# Nanobody substitutions against a putative quinol monooxygenase

The target was a putative quinol monooxygenase from an unclassified Flavobacterium.

Target sequence: MEKSAINTTKTLLASFSAKDEKSSIELKNALNYLADLSKNEEGIIRYEVFRSDNNQLEYFVLETWSGEWALEKHLTQSHVLEFVQHCKLMLAAPFTIMPLSMPFKADWINPLLTHGIGLN

Starting nanobody: QVQLQESGGGLVQAGSSLRLACAATGSSSSASLRGWYRQAPGKQRGMVAIITRGGITRYADSVKGRFTISRDNAKNTVYLQMNSLKPEDTATYYCHAEYFPRYGEKDPFYEYWGQGTQVTVSS

The predicted pose of the binder on its target:
Amino acid sequence: MEKSAINTTKTLLASFSAKDEKSSIELKNALNYLADLSKNEEGIIRYEVFRSDNNQLEYFVLETWSGEWALEKHLTQSHVLEFVQHCKLMLAAPFTIMPLSMPFKADWINPLLTHGIGLN
Amino acid sequence: QVQLQESGGGLVQAGSSLRLACAATGSSSSASLRGWYRQAPGKQRGMVAIITRGGITRYADSVKGRFTISRDNAKNTVYLQMNSLKPEDTATYYCHAEYFPRYGEKDPFYEYWGQGTQVTVSS
């Protein structure tokens, strides 16, 4: 198991607040399209879209990339550039990005479980 | 507030070179993307070249091999080296900076545009 690959991954949570119900439907469709194309990119590990159960206007994207290079290359893609411009019309406020890290180093045990998640 | 200022445009003969510069003032924070876009009369503004904080570049197909985007972090400036210029490269060139808002920022900005610099390539 290569510890350096786990340490170089980039995980982030993007958060989107639609301005109204019509915009929420448009945002859902735009995020689905974005996700479909992003899942084909080199270096993609995880790209999942969520909607808040507590607020149907709130969406989240949890994404993990194999490294900084993959995330930065993602930002240059036409589907990303187009989404960023288009989504501004749908949002009550600018979307936000929260970088995330695993709080524990995953040095365990089974090579088939090299997710960066620790077992004790 | 970020301000972007282009320079280096002008009138040149086909086959010549020009170097555009885009200086950013008002913030030391790194944009997620910096780039150059162009707009010819009667056309929509289109991407020419973009560069990430880490130096990954992407180019429009029409300029690949002729144009090079680069950055100078010390001067907070992005450059577009334009070689082998053609009449179809004639346009107003705009520099662009995109900041992806971070969680907790009070007044995050999405993007900034320069005023534009004219590039005219005569045959």

All structures and outcomes were computed predictions, and none was measured in a laboratory.

## Arg53→Leu/Pro101→Leu

Binder Arg53 in CDR2 grazed target Glu72, while Pro101 in CDR3 lay against target Phe95 and shared a backbone hydrogen bond with Ile97. With both substitutions, predicted affinity held about level, and the starting design remained the parent.

Leu101 rested on target Thr96 and kept the backbone bond, suggesting that proline itself was dispensable.

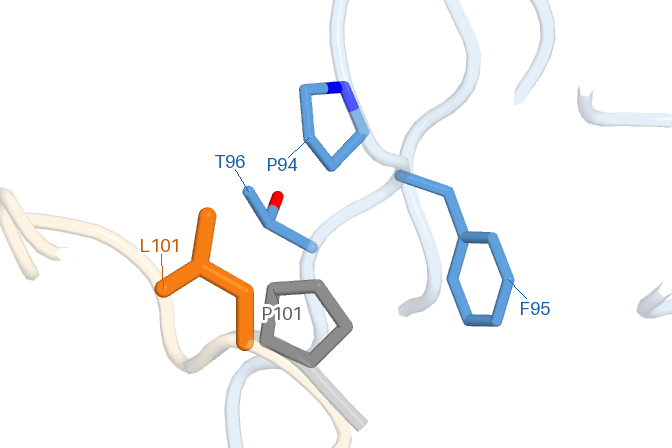
Pro101→Leu beside target Pro94, Phe95 and Thr96, with the old side chain gray, the new one orange and target residues blue. Only one of the repeated predictions is pictured each time, with dashes for its possible hydrogen bonds; only those that persist from model to model count as bonds in the text.

## Phe100→Asp/Pro101→Trp

Binder Phe100 covered target Leu75, Val84 and Phe95, sharing the last with Pro101. Swapped into the parent, the pair impaired predicted binding and was dropped.

The pose shifted, and Trp101 reached target Leu12, Leu71 and Ile97, but Asp100 only brushed Leu75. A carboxylate probably suited this hydrophobic patch poorly.

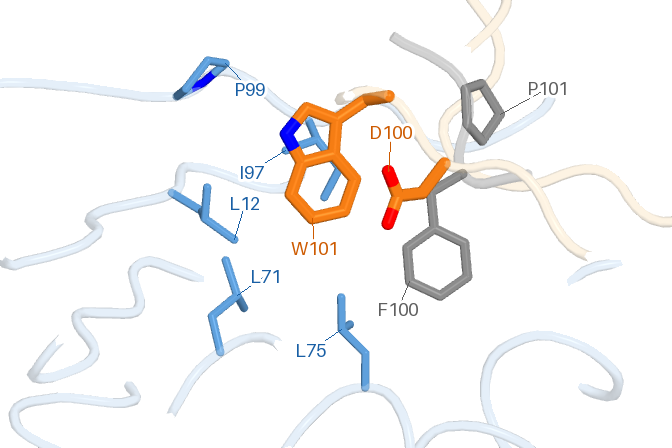
Phe100→Asp/Pro101→Trp near target Leu12, Leu71, Leu75 and Ile97, with the parent overlaid on the new pose.

## Leu33→Ala/Tyr103→Asn

Binder Leu33 in CDR1 touched target Leu75, while Tyr103 met target Met98 and bonded to the Ile97 backbone. The variant's modelled interaction lost strength, so the parent stayed.

Ala33 made no stable contact, Asn103 merely skimmed target Pro99, and the binder shifted. The smaller side chains may have removed packing that steadied the pose.

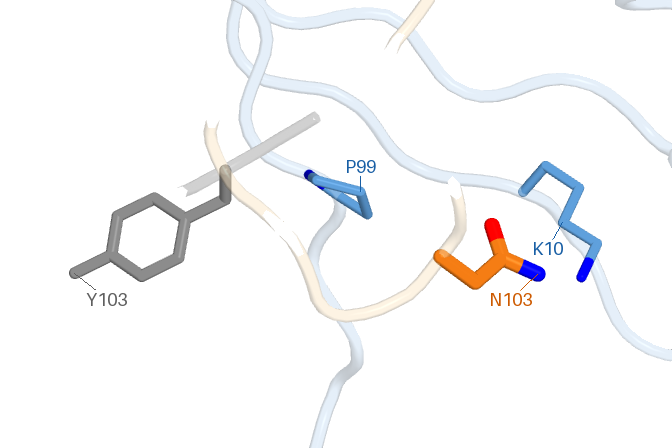
Tyr103→Asn near target Lys10 and Pro99, with the parent overlaid.

## Pro101→Phe/Glu111→Ala

Binder Pro101 contacted target Phe95 and Ile97, while Glu111 hydrogen-bonded to target Gln85 and formed a salt bridge with Lys88. Upon substitution, the complex was predicted to form less readily, and the parent was retained.

Ala111 lost both polar contacts, and binder residues 101 and 103 lost their backbone bonds to target Ile97. Either loss could explain the decline.

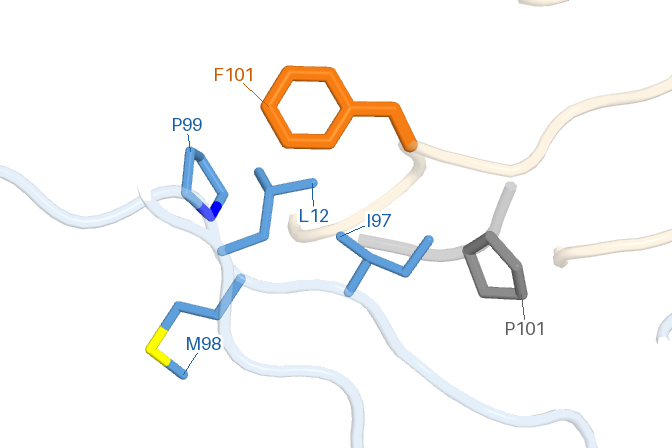
Pro101→Phe near target Leu12, Ile97, Met98 and Pro99, with the parent overlaid.

## Glu105→Pro/Tyr110→Arg

Binder Glu105 had no stable contact, whereas Tyr110 leaned on target Lys88 and Pro94. When these substitutions entered the binder, predicted affinity rose, and this variant became the parent.

Neither new residue made much contact, but binder Gly104 replaced Pro101 in backbone bonding to target Ile97. The benefit may have come from a rearranged CDR3, perhaps constrained by the new proline.

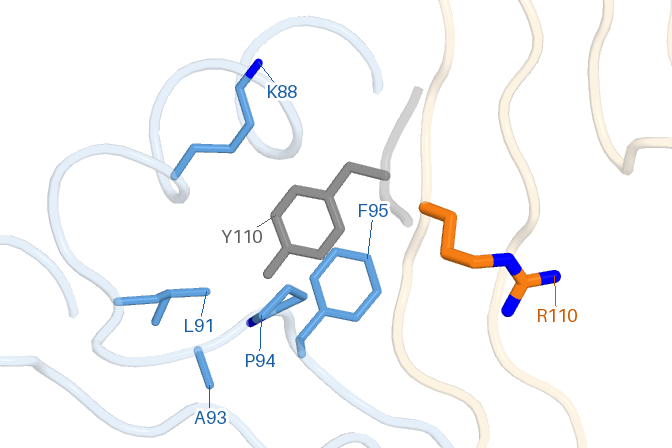
Tyr110→Arg near target Lys88, Pro94 and Phe95.

## Gly104→Ser/Phe109→Leu

In the new parent, Gly104 bonded to target Ile97, and Phe109 lay against target Val84 and Phe95. The substitutions greatly impaired predicted binding and were discarded.

Ser104 lost the backbone bond, while Leu109 kept target Phe95 but lost Val84. Glycine's backbone freedom, the ring's reach, or both probably mattered.

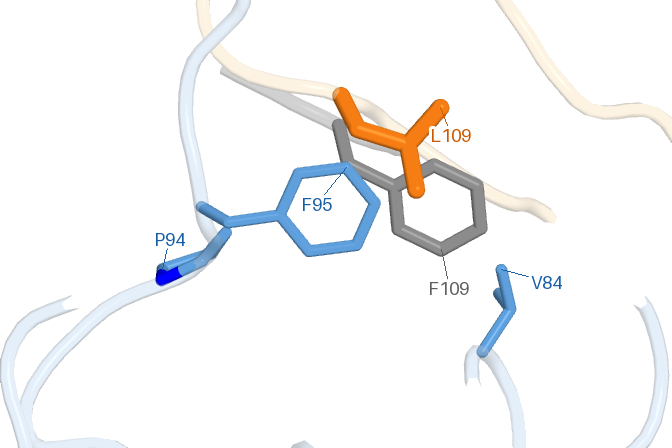
Phe109→Leu beside target Val84, Pro94 and Phe95.

## Leu33→Asn/Ile50→Phe

Binder Leu33 now only grazed target Leu75, Thr76 and Leu81, while Ile50 in CDR2 sat against the latter two. This variant's computed interaction was weaker, leaving the parent in place.

Phe50 kept both partners, and Asn33 still brushed target Leu75, so the contacts offered no clear explanation.

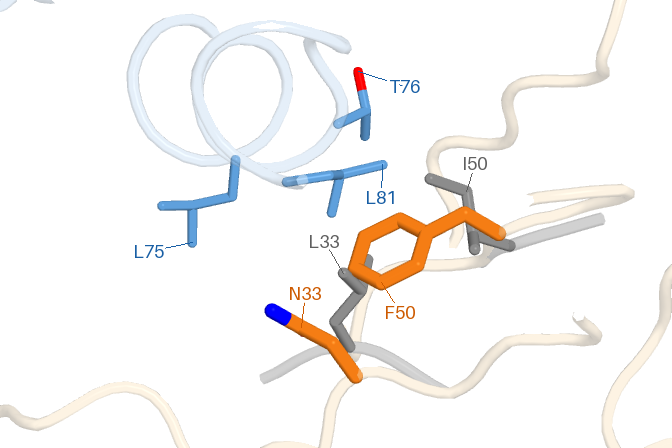
Leu33→Asn/Ile50→Phe beside target Leu75, Thr76 and Leu81.

## Thr52→Ile/Gly55→Ala

Binder Thr52 hydrogen-bonded to target Glu72, which Gly55 lightly touched. After substitution, the complex was expected to form far less readily, and the pair was dropped.

Ile52 contacted target Glu72 and Thr76 but lacked a hydroxyl, and the backbone of binder Gly54 also lost its bond to Glu72. Depriving that carboxylate of two partners was probably costly.

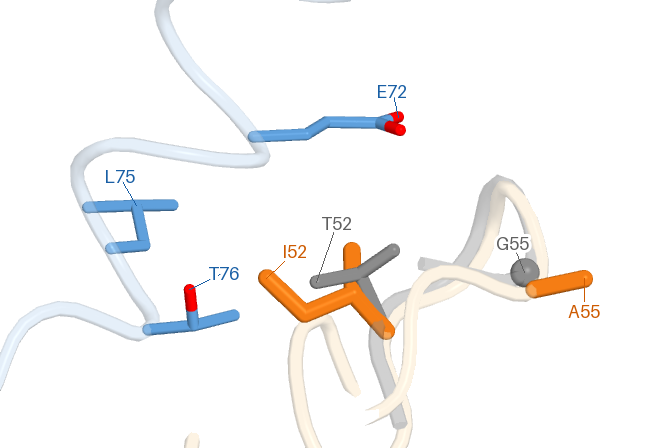
Thr52→Ile/Gly55→Ala beside target Glu72, Leu75 and Thr76.

## Gly104→Ser/Phe109→Arg

Binder Gly104 and Phe109 made backbone bonds to target Ile97 and Phe95, respectively. With these substitutions, predicted affinity fell sharply, and the parent stood.

Arg109 preserved the packing and backbone bond but brought positive charge near target Lys88, while Ser104 lost contact. Repulsion was plausible, although Gly104→Ser could have caused both this decline and the one with Leu109.

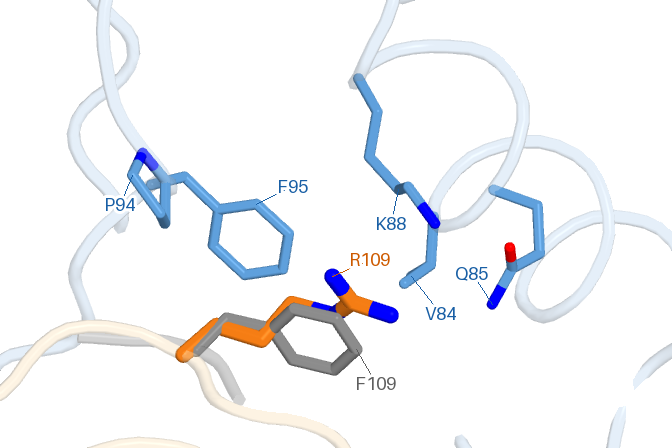
Phe109→Arg beside target Val84, Lys88 and Phe95.

## Ile50→Ala/Phe100→Lys

Binder Ile50 met target Thr76 and Leu81, and Phe100 covered target Leu75, Val84 and Phe95. Placed in the parent, the pair severely impaired modelled binding and was not kept.

Ala50 lost contact, Lys100 lay on target Leu75 and Ile97, and binder Gly104 lost its backbone bond. Reduced packing and a charge among nonpolar residues were both likely penalties.

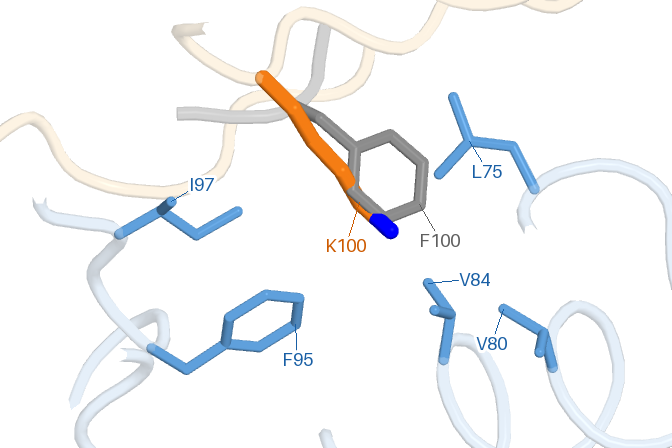
Phe100→Lys beside target Leu75, Val84, Phe95 and Ile97.

## Thr52→Phe/Arg53→Asn

Binder Thr52 bonded to target Glu72, which Arg53 only skimmed. The variant's predicted interaction lost much of its strength, so the parent remained.

Phe52 rested on target Thr76, and the bonds from binder residues 52 and 54 to Glu72 vanished. Since position 53 had earlier tolerated leucine, losing threonine seemed the likelier cause.

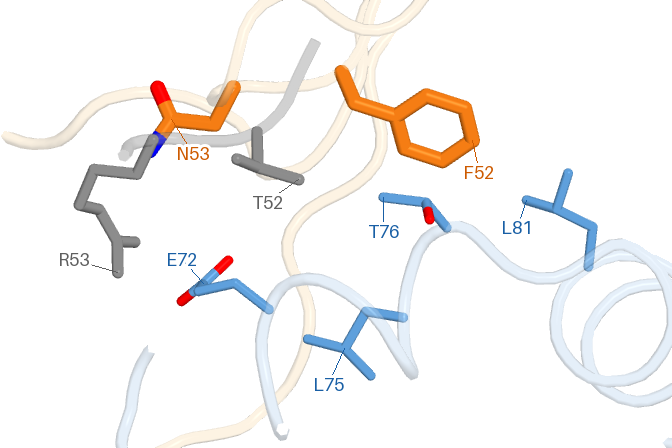
Thr52→Phe/Arg53→Asn beside target Glu72, Leu75, Thr76 and Leu81.

## Ile50→Gln/Gly55→Ala

Binder Ile50 contacted target Thr76 and Leu81, while Gly55 brushed target Glu72. Upon substitution, the modelled complex formed far less readily, and the variant was set aside.

Neither new residue held a contact, and binder Thr52 and Gly54 lost their bonds to target Glu72. Either substitution may have unseated CDR2.

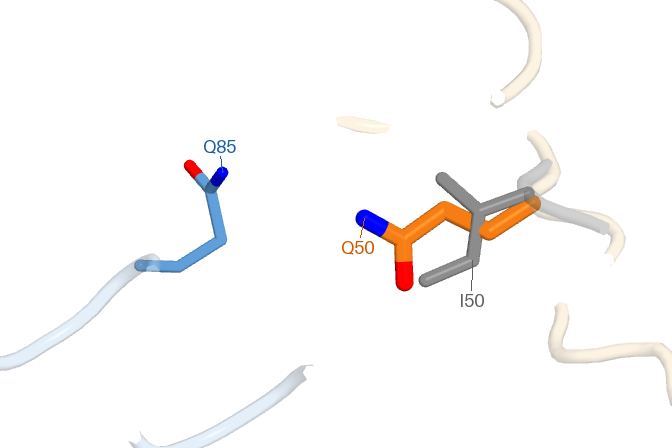
Ile50→Gln with target Gln85 and the parent overlaid.

## Ile50→Asp/Arg102→Ile

Binder Ile50 sat on target Thr76 and Leu81, whereas Arg102 scarcely reached target Ile97 and Pro99. With both replaced, predicted affinity fell steeply, and the parent was kept.

In a shifted pose, Ile102 reached target Leu12, Leu71 and Leu75, but Asp50 only grazed Leu81. The new packing apparently could not offset the contacts lost at position 50 and elsewhere.

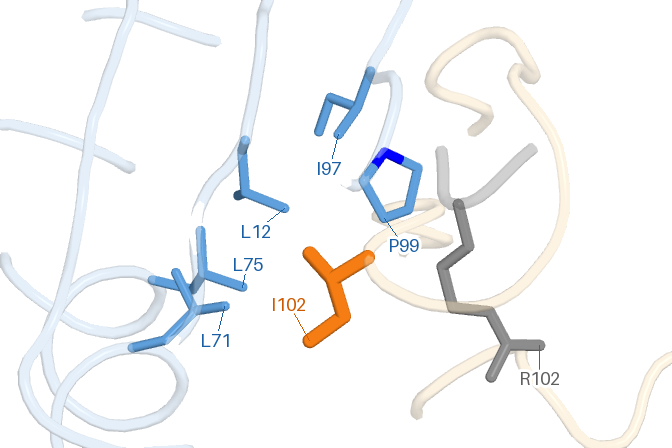
Arg102→Ile beside target Leu12, Leu71, Leu75 and Ile97.

## Pro101→Asp/Gly104→Trp

Binder Pro101 lay along target Phe95, Thr96 and Ile97, and Gly104 bonded to that strand. Introduced into the parent, the pair weakened predicted binding and was discarded.

Both new residues made only glancing contact. The lost packing and backbone bond probably loosened CDR3 from the strand.

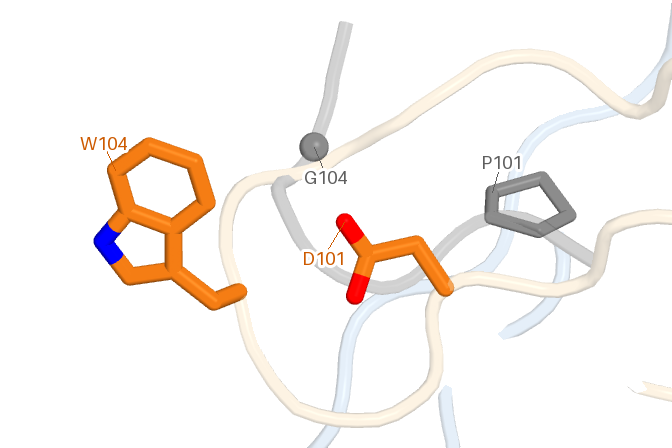
Pro101→Asp/Gly104→Trp with the parent overlaid and no target residue near enough to draw.

## Asp107→Gly/Glu111→Asp

Binder Asp107 had no stable contact, while Glu111 engaged target Gln85 and Lys88. The variant's predicted interaction gained strength over the parent's, and both substitutions were kept.

Asp111 preserved both polar contacts, Gly107 formed a backbone bond with target Ile97, and binder Arg102 gained a salt bridge to target Glu68. Glycine may have let the loop settle against the strand, although neither substitution was tested alone.

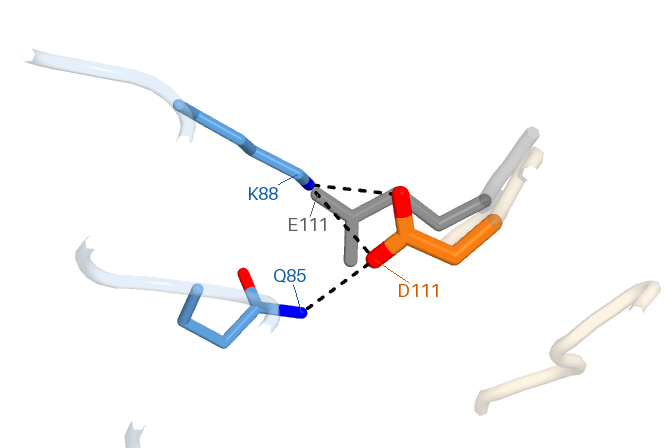
Glu111→Asp beside target Gln85 and Lys88.

## Glu105→Pro/Asp107→Gly/Tyr110→Arg/Glu111→Asp

The best design carried these four CDR3 substitutions and was predicted to bind far better than the starting nanobody, with a confidently modelled interface.

Final sequence: QVQLQESGGGLVQAGSSLRLACAATGSSSSASLRGWYRQAPGKQRGMVAIITRGGITRYADSVKGRFTISRDNAKNTVYLQMNSLKPEDTATYYCHAEYFPRYGPKGPFRDYWGQGTQVTVSS

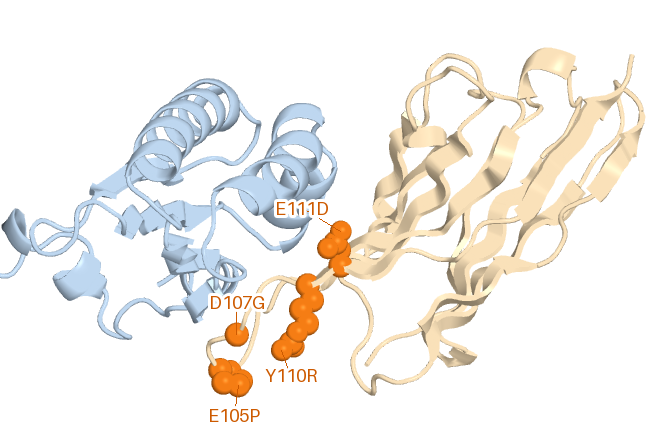
The final complex, with the target pale blue, the binder pale orange and the substituted side chains as orange spheres.

## What the target wanted from a binder

Against the target's helical surface, the predictions favored the original CDR2. Aliphatic Ile50 covered target Thr76 and Leu81, while the Thr52 hydroxyl and Gly54 backbone bonded to target Glu72. Binder Ile56 and Arg58 also made contacts but were never varied.

In CDR3, they favored aromatic Phe100 and Phe109 over target Leu75, Val84, Phe95 and Ile97, an acid at 111 facing target Lys88, and basic Arg102 near target Glu68 and Glu72. Both gains accompanied a new backbone bond from a binder glycine, at 104 or 107, to target Ile97, suggesting that loop shape mattered alongside side-chain chemistry.

The predictions disfavored variants that replaced binder Ile50 or Gly104, put larger nonpolar groups at 52, charged positions 100 or 109, or removed the acid at 111. Because substitutions always came in pairs, each single-position preference remained an inference.